Researcher: The target is the bacterial RNA-binding protein KhpA: MKQLVETIVNELVDNPEEVEVLVNETDYEIFVSIKVNPKEIGKIIGKQGKNINAIRNILKSVNMPTRKKVSLEIIE

The starting nanobody, numbered sequentially along its chain, is: QVQLQESGGGLVQAGGSLRLSCAASGSISRFNFMGWYRQAPGKEREFVAGILSDGTRIYADSVKGRFTISRDNAKNTVYLQMNSLKPEDTAVYYCAVAEDVDNDFLQHGVNPGAYWGQGTQVTVSS

Co-folded model of the target and the binder:
């Protein structure tokens, strides 16, 4: 999970070394937190949220067998 | 046109809590972002927290863990729960909506297409 998110985000930003991804899992929910440089947050979100929505959909598909809710947040 | 009405500000002692609300009315279906900025006297307006249409939450590092943003889509209302308040949180808090979010908007509050509320004062006494 963490490495999948890192791989996607690293392709979107110019400075991957400044990205931090944390994944926390409970019995009911998977929380993904992406910390990024404020100057690159727009690259992760994309126009009208296109990029972040695609990330969310990929994570939902990968986690379908667990049936847990996937929550995304971005920290700048 | 879009109209934003903030509420919930006030005076609170350090360590206390406040809950801000922002009700949006008008033609808001195209706005992907709803969120909060703040401006303290003598400082530039700074981003606090936002929520996107898909539920993604965005927080400034300075408020993560203390503030929680949420949205009631049926009421077109965004909330900011502010816990563990500090004197440094004293500012006028502004609600904002925008179609898109980019680095200028998040860093400097610059977005010609954004709509802003009138602001609500939050004062945290030591």
């Amino acid at each position: 999970m963490k490495q999948l998110v890192e791989t996607i985000v690293n392709e979107l930003v110019d400075n991957p070394e400044e990205v931090e991804v944390l994944v926390n899992e409970t019995d009911y929910e998977i929380f993904v937190s992406i910390k990024v440089n404020p100057k690159e947050i727009g690259k992760i979100i994309g126009k009208q949220g296109k990029n972040i929505n695609a990330i969310r959909n990929i994570l939902k598909s990968v986690n379908m067998p667990t049936r847990k809710k996937v929550s995304l947040e971005i920290i700048e | 046109q879009v109209q934003l009405q903030e509420s919930g500000g006030g005076l609170v002692q350090a360590g206390g809590s406040l809950r801000l609300s922002c009700a949006a009315s008008g033609s808001i279906s195209r706005f992907n972002f709803m969120g909060w900025y703040r401006q303290a006297p003598g400082k530039e307006r700074e981003f606090v927290a936002g929520i996107l249409s898909d539920g993604t939450r965005i927080y400034a590092d300075s408020v993560k863990g203390r503030f929680t943003i949420s949205r009631d889509n049926a009421k077109n209302t965004v909330y900011l729960q502010m816990n563990s308040l500090k004197p440094e949180d004293t500012a006028v808090y502004y609600c904002a909506v925008a179609e898109d979010v980019d680095n200028d908007f998040l860093q400097h509050g610059v977005n010609p297409g954004a709509y802003w509320g009138q602001g609500t004062q939050v004062t945290v006494s030591s």

Modeller: Every structure and outcome here is computed by structure prediction, not measured in an assay.

Researcher: What does the first step, D54E+I58R+Y59Q in CDR2, do?

Modeller: It is predicted to impair binding greatly. Originally, Asp54 forms a salt bridge with target Arg56, Ile58 rests against target Ile74, and Tyr59 pairs its backbone with target Ile74 and Glu76. The variant cannot be placed reliably, so the cause is unclear.

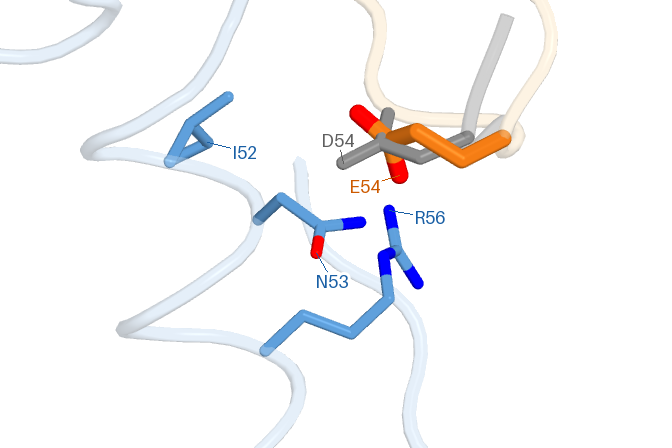
D54E overlaid on the earlier pose near target Ile52, Asn53 and Arg56, with old side chains gray, new ones orange and target residues blue. In every panel, a dashed line is a polar contact in that particular model; some don't hold up in repeat predictions, and the text doesn't count them.

Researcher: And N32L+D54F+T56V?

Modeller: This is a better predicted binder and becomes the baseline. In CDR1, Leu32 settles against target Gln48 and Gly49, which Asn32 only grazed. Phe54 trades the salt bridge for packing across target Gly49, Ile52, Asn53 and Arg56. Val56 loses threonine's hydrogen bond but still meets target Ile52, Leu72 and Ile74. Added nonpolar contact probably outweighs the lost polar bonds.

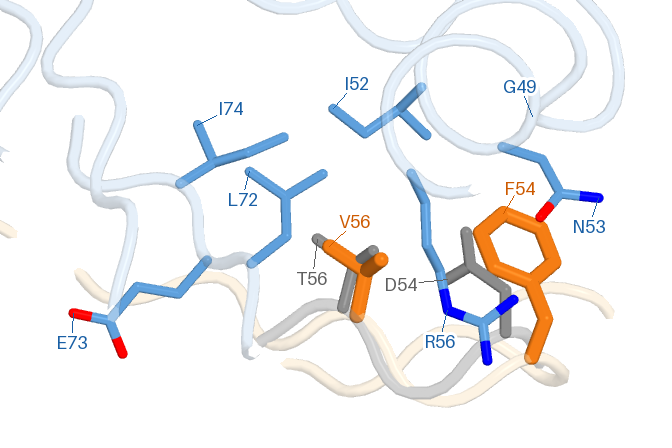
T56V and D54F beside target Ile52, Asn53, Arg56 and Ile74.

Researcher: What about R57Q+Y59W+D100T?

Modeller: The calculation strongly disfavors it. Both CDR2 positions keep their backbone bonds. In CDR3, Asp100 lay against target Lys47 and Gln48, hydrogen bonding to the latter, whereas Thr100 makes no lasting contact, a plausible cause.

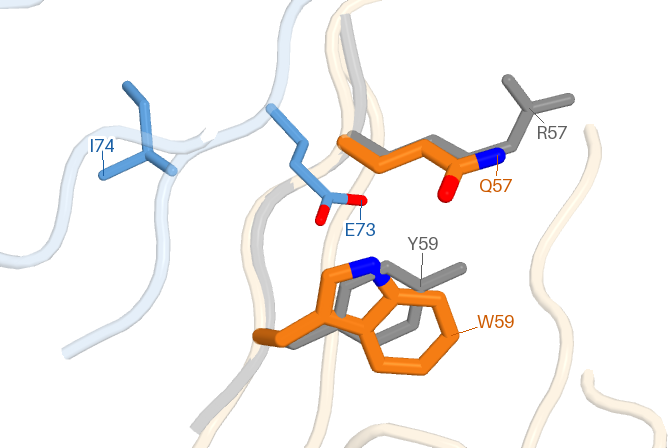
Y59W and R57Q beside target Glu73 and Ile74.

Researcher: Next is S53N+N103D+V110T.

Modeller: That is predicted to improve binding, and the baseline takes all three. Binder positions 53 and 110 make no stable contact before or after. In CDR3, Asp103 keeps asparagine's hydrogen bonds to the target backbone at Ile41 and Gly42, losing the one at Lys39. Its charge may suit this lysine-rich region, but the contacts don't explain the gain.

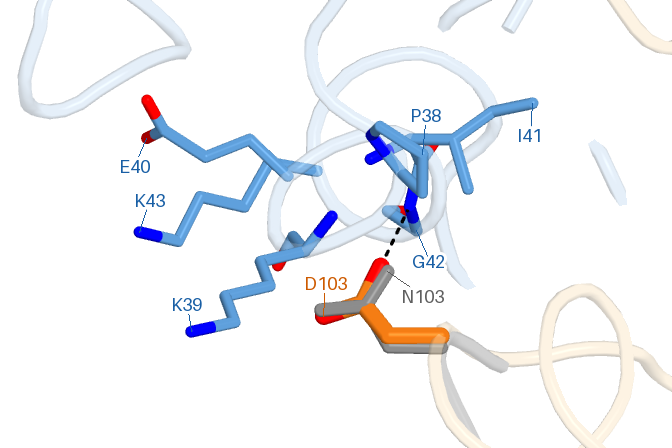
N103D beside target Lys39, Ile41 and Gly42.

Researcher: How does L32K+L52Y+D100T fare?

Modeller: It is a much poorer predicted binder, with no dependable pose. Leu52 in CDR2 only brushed target Ile45 and Ile52. Adding lysine and removing aspartate near target Lys47 may be electrostatically costly.

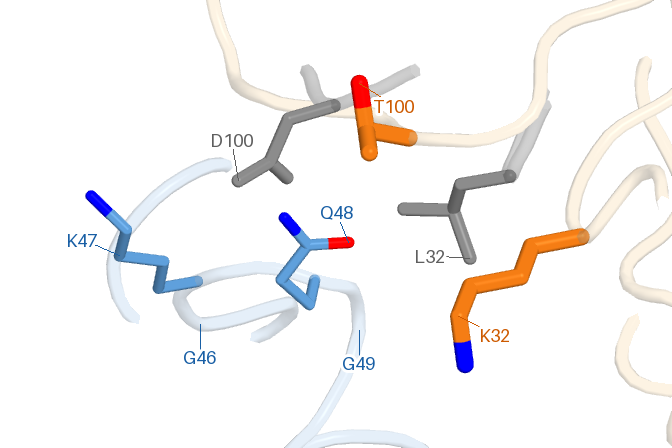
D100T and L32K beside target Lys47, Gln48 and Gly49.

Researcher: And V56M+Y59K+D100N?

Modeller: Predicted binding falls sharply, and the complex is uncertain. Methionine may crowd the nonpolar patch that Val56 occupies, while Asn100 keeps aspartate's shape without its charge.

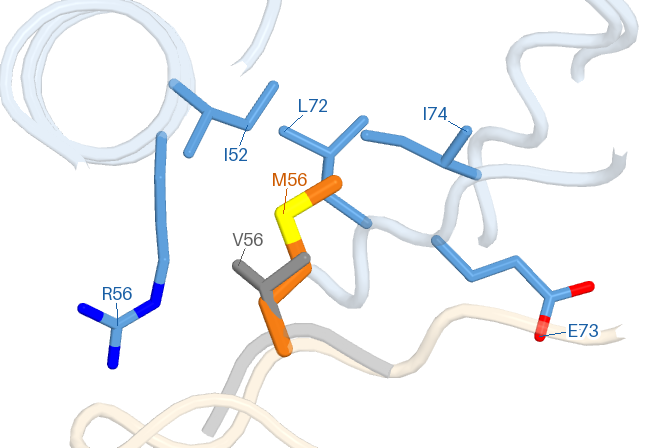
V56M beside target Ile52, Leu72 and Ile74.

Researcher: What of E99D+D103E+L106F, all in CDR3?

Modeller: Predicted binding is about unchanged, so the baseline stays. Asp99 loses Glu99's backbone hydrogen bond with target Gln48, and Glu103 loses the bonds to target Ile41 and Gly42. Phe106 reaches target Ile45 as well as Ile41, perhaps compensating.

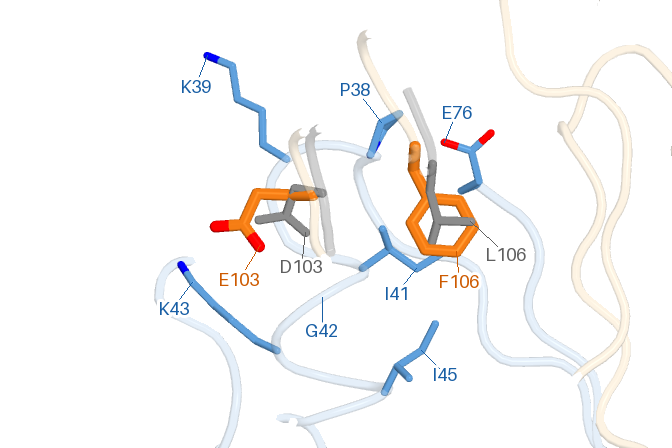
D103E and L106F beside target Lys39, Ile41 and Ile45.

Researcher: Then F54H+V56Y+D100N?

Modeller: It is heavily disfavored by the calculation, which finds no convincing pose. Histidine is more polar than Phe54, tyrosine is much bulkier than Val56, and position 100 loses its charge. Any of these could matter.

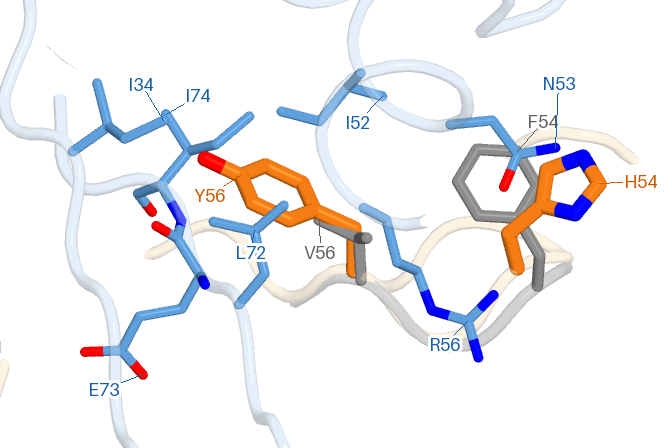
V56Y and F54H overlaid on the earlier pose near target Ile52, Arg56 and Leu72.

Researcher: How about D100Q+D103L+L106F?

Modeller: This is predicted to impair binding severely. Gln100 only skims target Gln48, and Leu103's side chain cannot hydrogen bond to the target backbone. Phe106 again reaches target Ile45 and was tolerated earlier, so suspicion falls on losing the two aspartates.

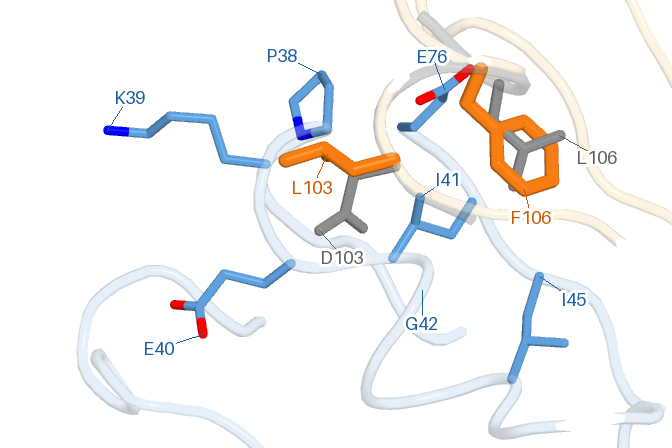
D103L and L106F beside target Lys39, Ile41 and Ile45.

Researcher: And D100S+D102Y+L106A?

Modeller: A far poorer predicted binder results, without a trustworthy pose. Asp102 had no regular contact, but CDR3 loses two negative charges, and alanine is probably too small to cover target Ile41 as Leu106 did.

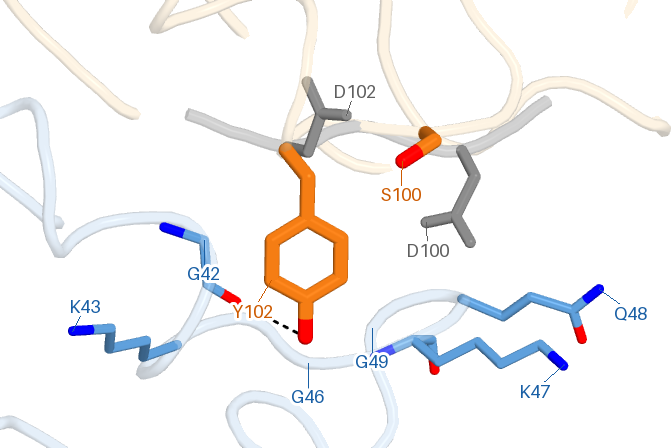
D102Y and D100S beside target Lys43, Lys47 and Gln48.

Researcher: What happens with Y59V+D100Q+L106H?

Modeller: The calculation goes strongly against it. Val59 keeps the backbone pairing, but the pose shifts. Gln100 hardly reaches target Gln48 and His106 only grazes target Pro38 and Ile41, suggesting a loosened CDR3.

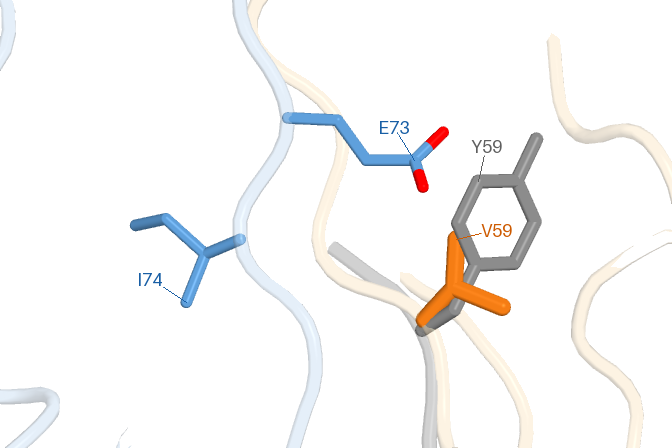
Y59V beside target Glu73 and Ile74.

Researcher: Next, V56Y+I58A+D103V.

Modeller: Binding is predicted to suffer greatly, and no pose is reliable. Binder Val56 and Ile58 both touched target Ile74, so enlarging one and shrinking the other may spoil the fit. Val103 also lacks aspartate's hydrogen-bond acceptors.

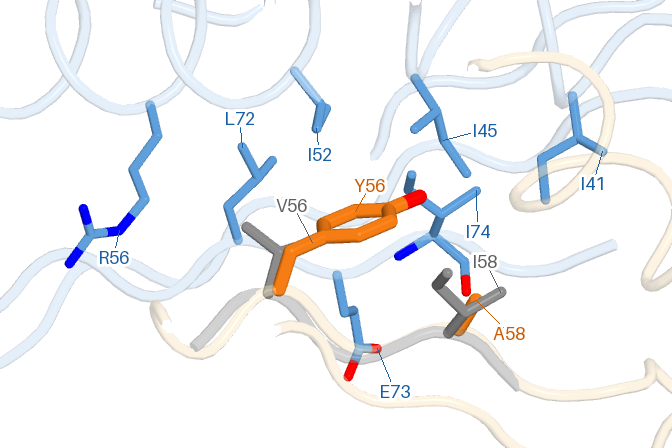
V56Y and I58A overlaid on the earlier pose near target Ile52, Leu72 and Ile74.

Researcher: And I58L+Y59L+Q107R?

Modeller: It is a poorer predicted binder. The leucines add contacts with target Ile45 and Ile75, yet Val56 leaves target Ile74. In CDR3, Arg107 loses glutamine's hydrogen bond to the backbone of target Pro38 and brings positive charge against target Lys39, possibly offsetting the extra packing.

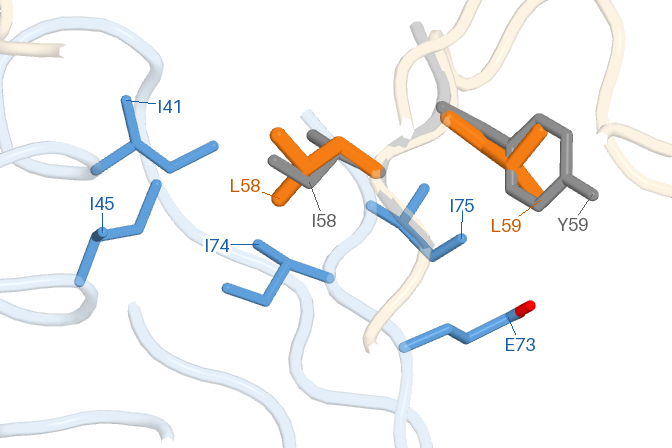
Y59L and I58L beside target Ile45, Ile74 and Ile75.

Researcher: What does F54D+R57T+D103N do?

Modeller: It is predicted to weaken binding greatly. Asp54 retains a backbone hydrogen bond with target Arg56 but none of the ring's packing, a likely cost. Thr57 adds a backbone bond to target Leu72, while Asn103 bonds to target Lys39 instead of Ile41.

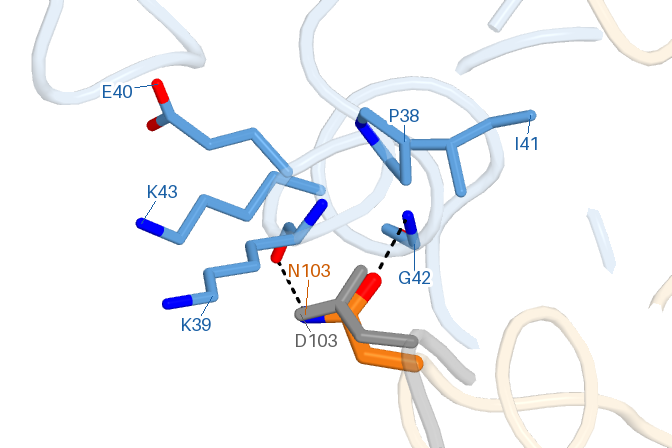
D103N beside target Lys39, Ile41 and Gly42.

Researcher: And F54Y+R57K+D102E?

Modeller: The calculation disfavors it by a wide margin. Lys57 keeps its backbone bond and Glu102 just brushes target Gly42. Tyr54 packs only against target Asn53, so its hydroxyl may keep the ring from sitting as phenylalanine does.

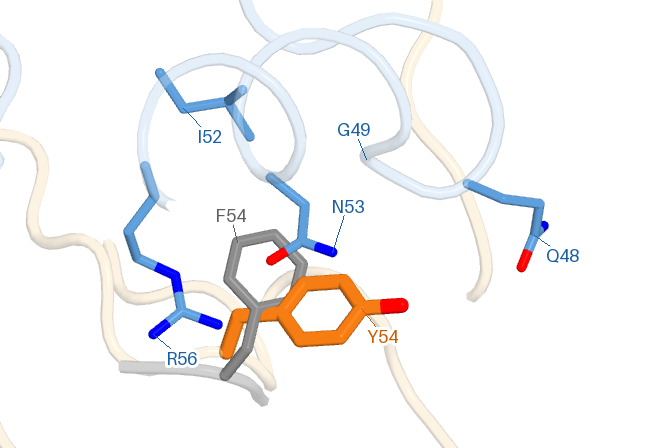
F54Y beside target Gly49, Ile52, Asn53 and Arg56.

Researcher: What about R30S+F54D+Q107S?

Modeller: That is predicted to impair binding. CDR1 position 30 stays out of contact. Asp54 regains the salt bridge with target Arg56, but the ring's broad packing goes, Val56 leaves target Leu72 and Ile74, and Ser107 loses the bond to target Pro38. The salt bridge apparently cannot cover those losses.

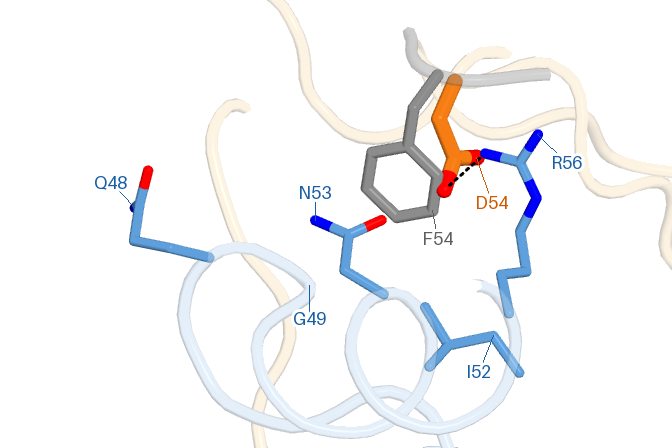
F54D beside target Ile52, Asn53 and Arg56.

Researcher: Then L52R+F54Y+Y59R?

Modeller: This is a much poorer predicted binder and cannot be positioned with confidence. Arg52 would bring charge close to nonpolar target Ile45 and Ile52, and two added arginines may clash with a lysine-rich surface.

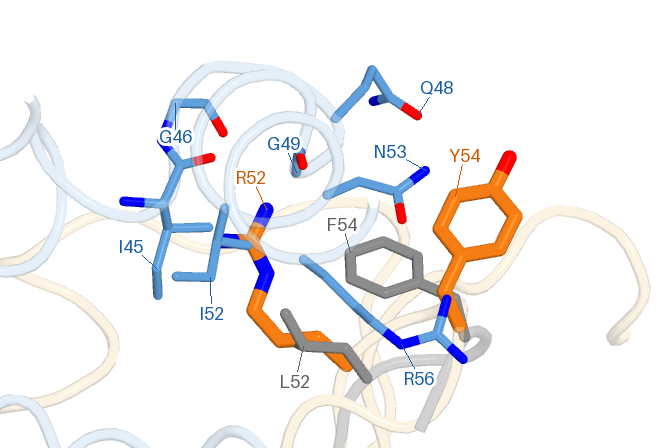
F54Y and L52R overlaid on the earlier pose near target Ile45, Ile52 and Arg56.

Researcher: And N53S+F54D+Q107L?

Modeller: It is disfavored by the calculation. Binder position 53 still makes no stable contact. Asp54 merely skims the target helix that phenylalanine covered, and Leu107 gives up target Pro38 for a faint touch on Glu76. Both losses probably contribute.

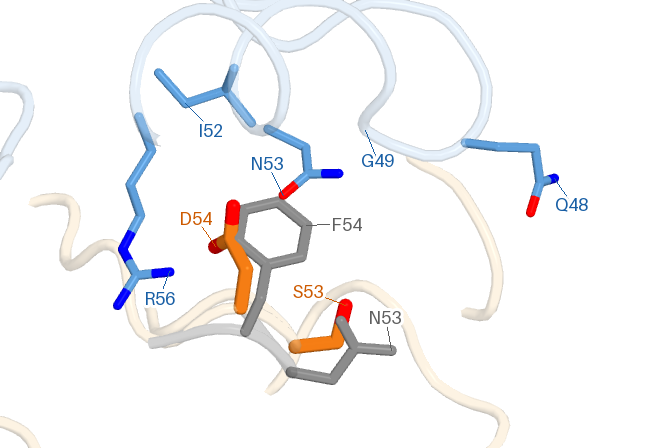
F54D and N53S beside target Ile52, Asn53 and Arg56.

Researcher: Which design comes out best overall?

Modeller: The one carrying N32L+D54F+T56V and S53N+N103D+V110T, a far better predicted binder than the start, with a confidently modelled interface: QVQLQESGGGLVQAGGSLRLSCAASGSISRFLFMGWYRQAPGKEREFVAGILNFGVRIYADSVKGRFTISRDNAKNTVYLQMNSLKPEDTAVYYCAVAEDVDDDFLQHGTNPGAYWGQGTQVTVSS

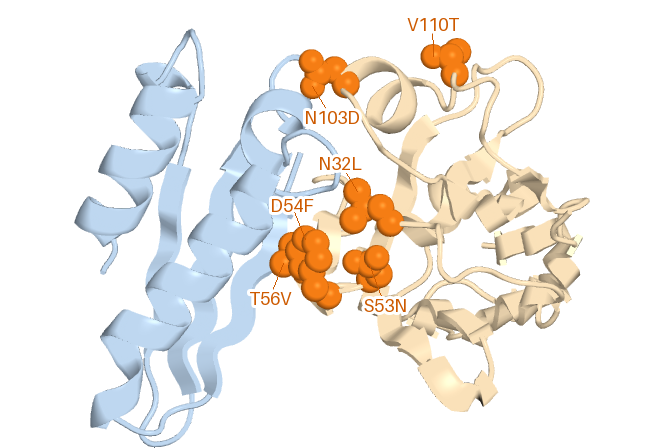
The final complex, with the target pale blue, the binder pale orange and side chains that differ from the start as orange spheres.

Researcher: So what does this target want from a binder?

Modeller: The predictions favor nonpolar side chains of the right size: Phe54 across the target helix around Ile52, compact Val56 and Ile58 against target Ile74, Leu32 by target Gln48, and leucine or perhaps phenylalanine at 106 over target Ile41.

Binder Arg57 and Tyr59 pair through their backbones with the target's terminal strand, flanked by salt bridges from framework Asp61 and Lys64 to target Lys35 and Glu73. In CDR3, the predictions favor Asp100 by target Lys47 and Gln48, an acidic residue at 103 by target Lys39, and Gln107 bonding to target Pro38.

They argue against replacing Asp100 or Tyr59, more polar residues at 54, bulk at 56, and added positive charge. Since substitutions always came in groups, each of these preferences is an inference.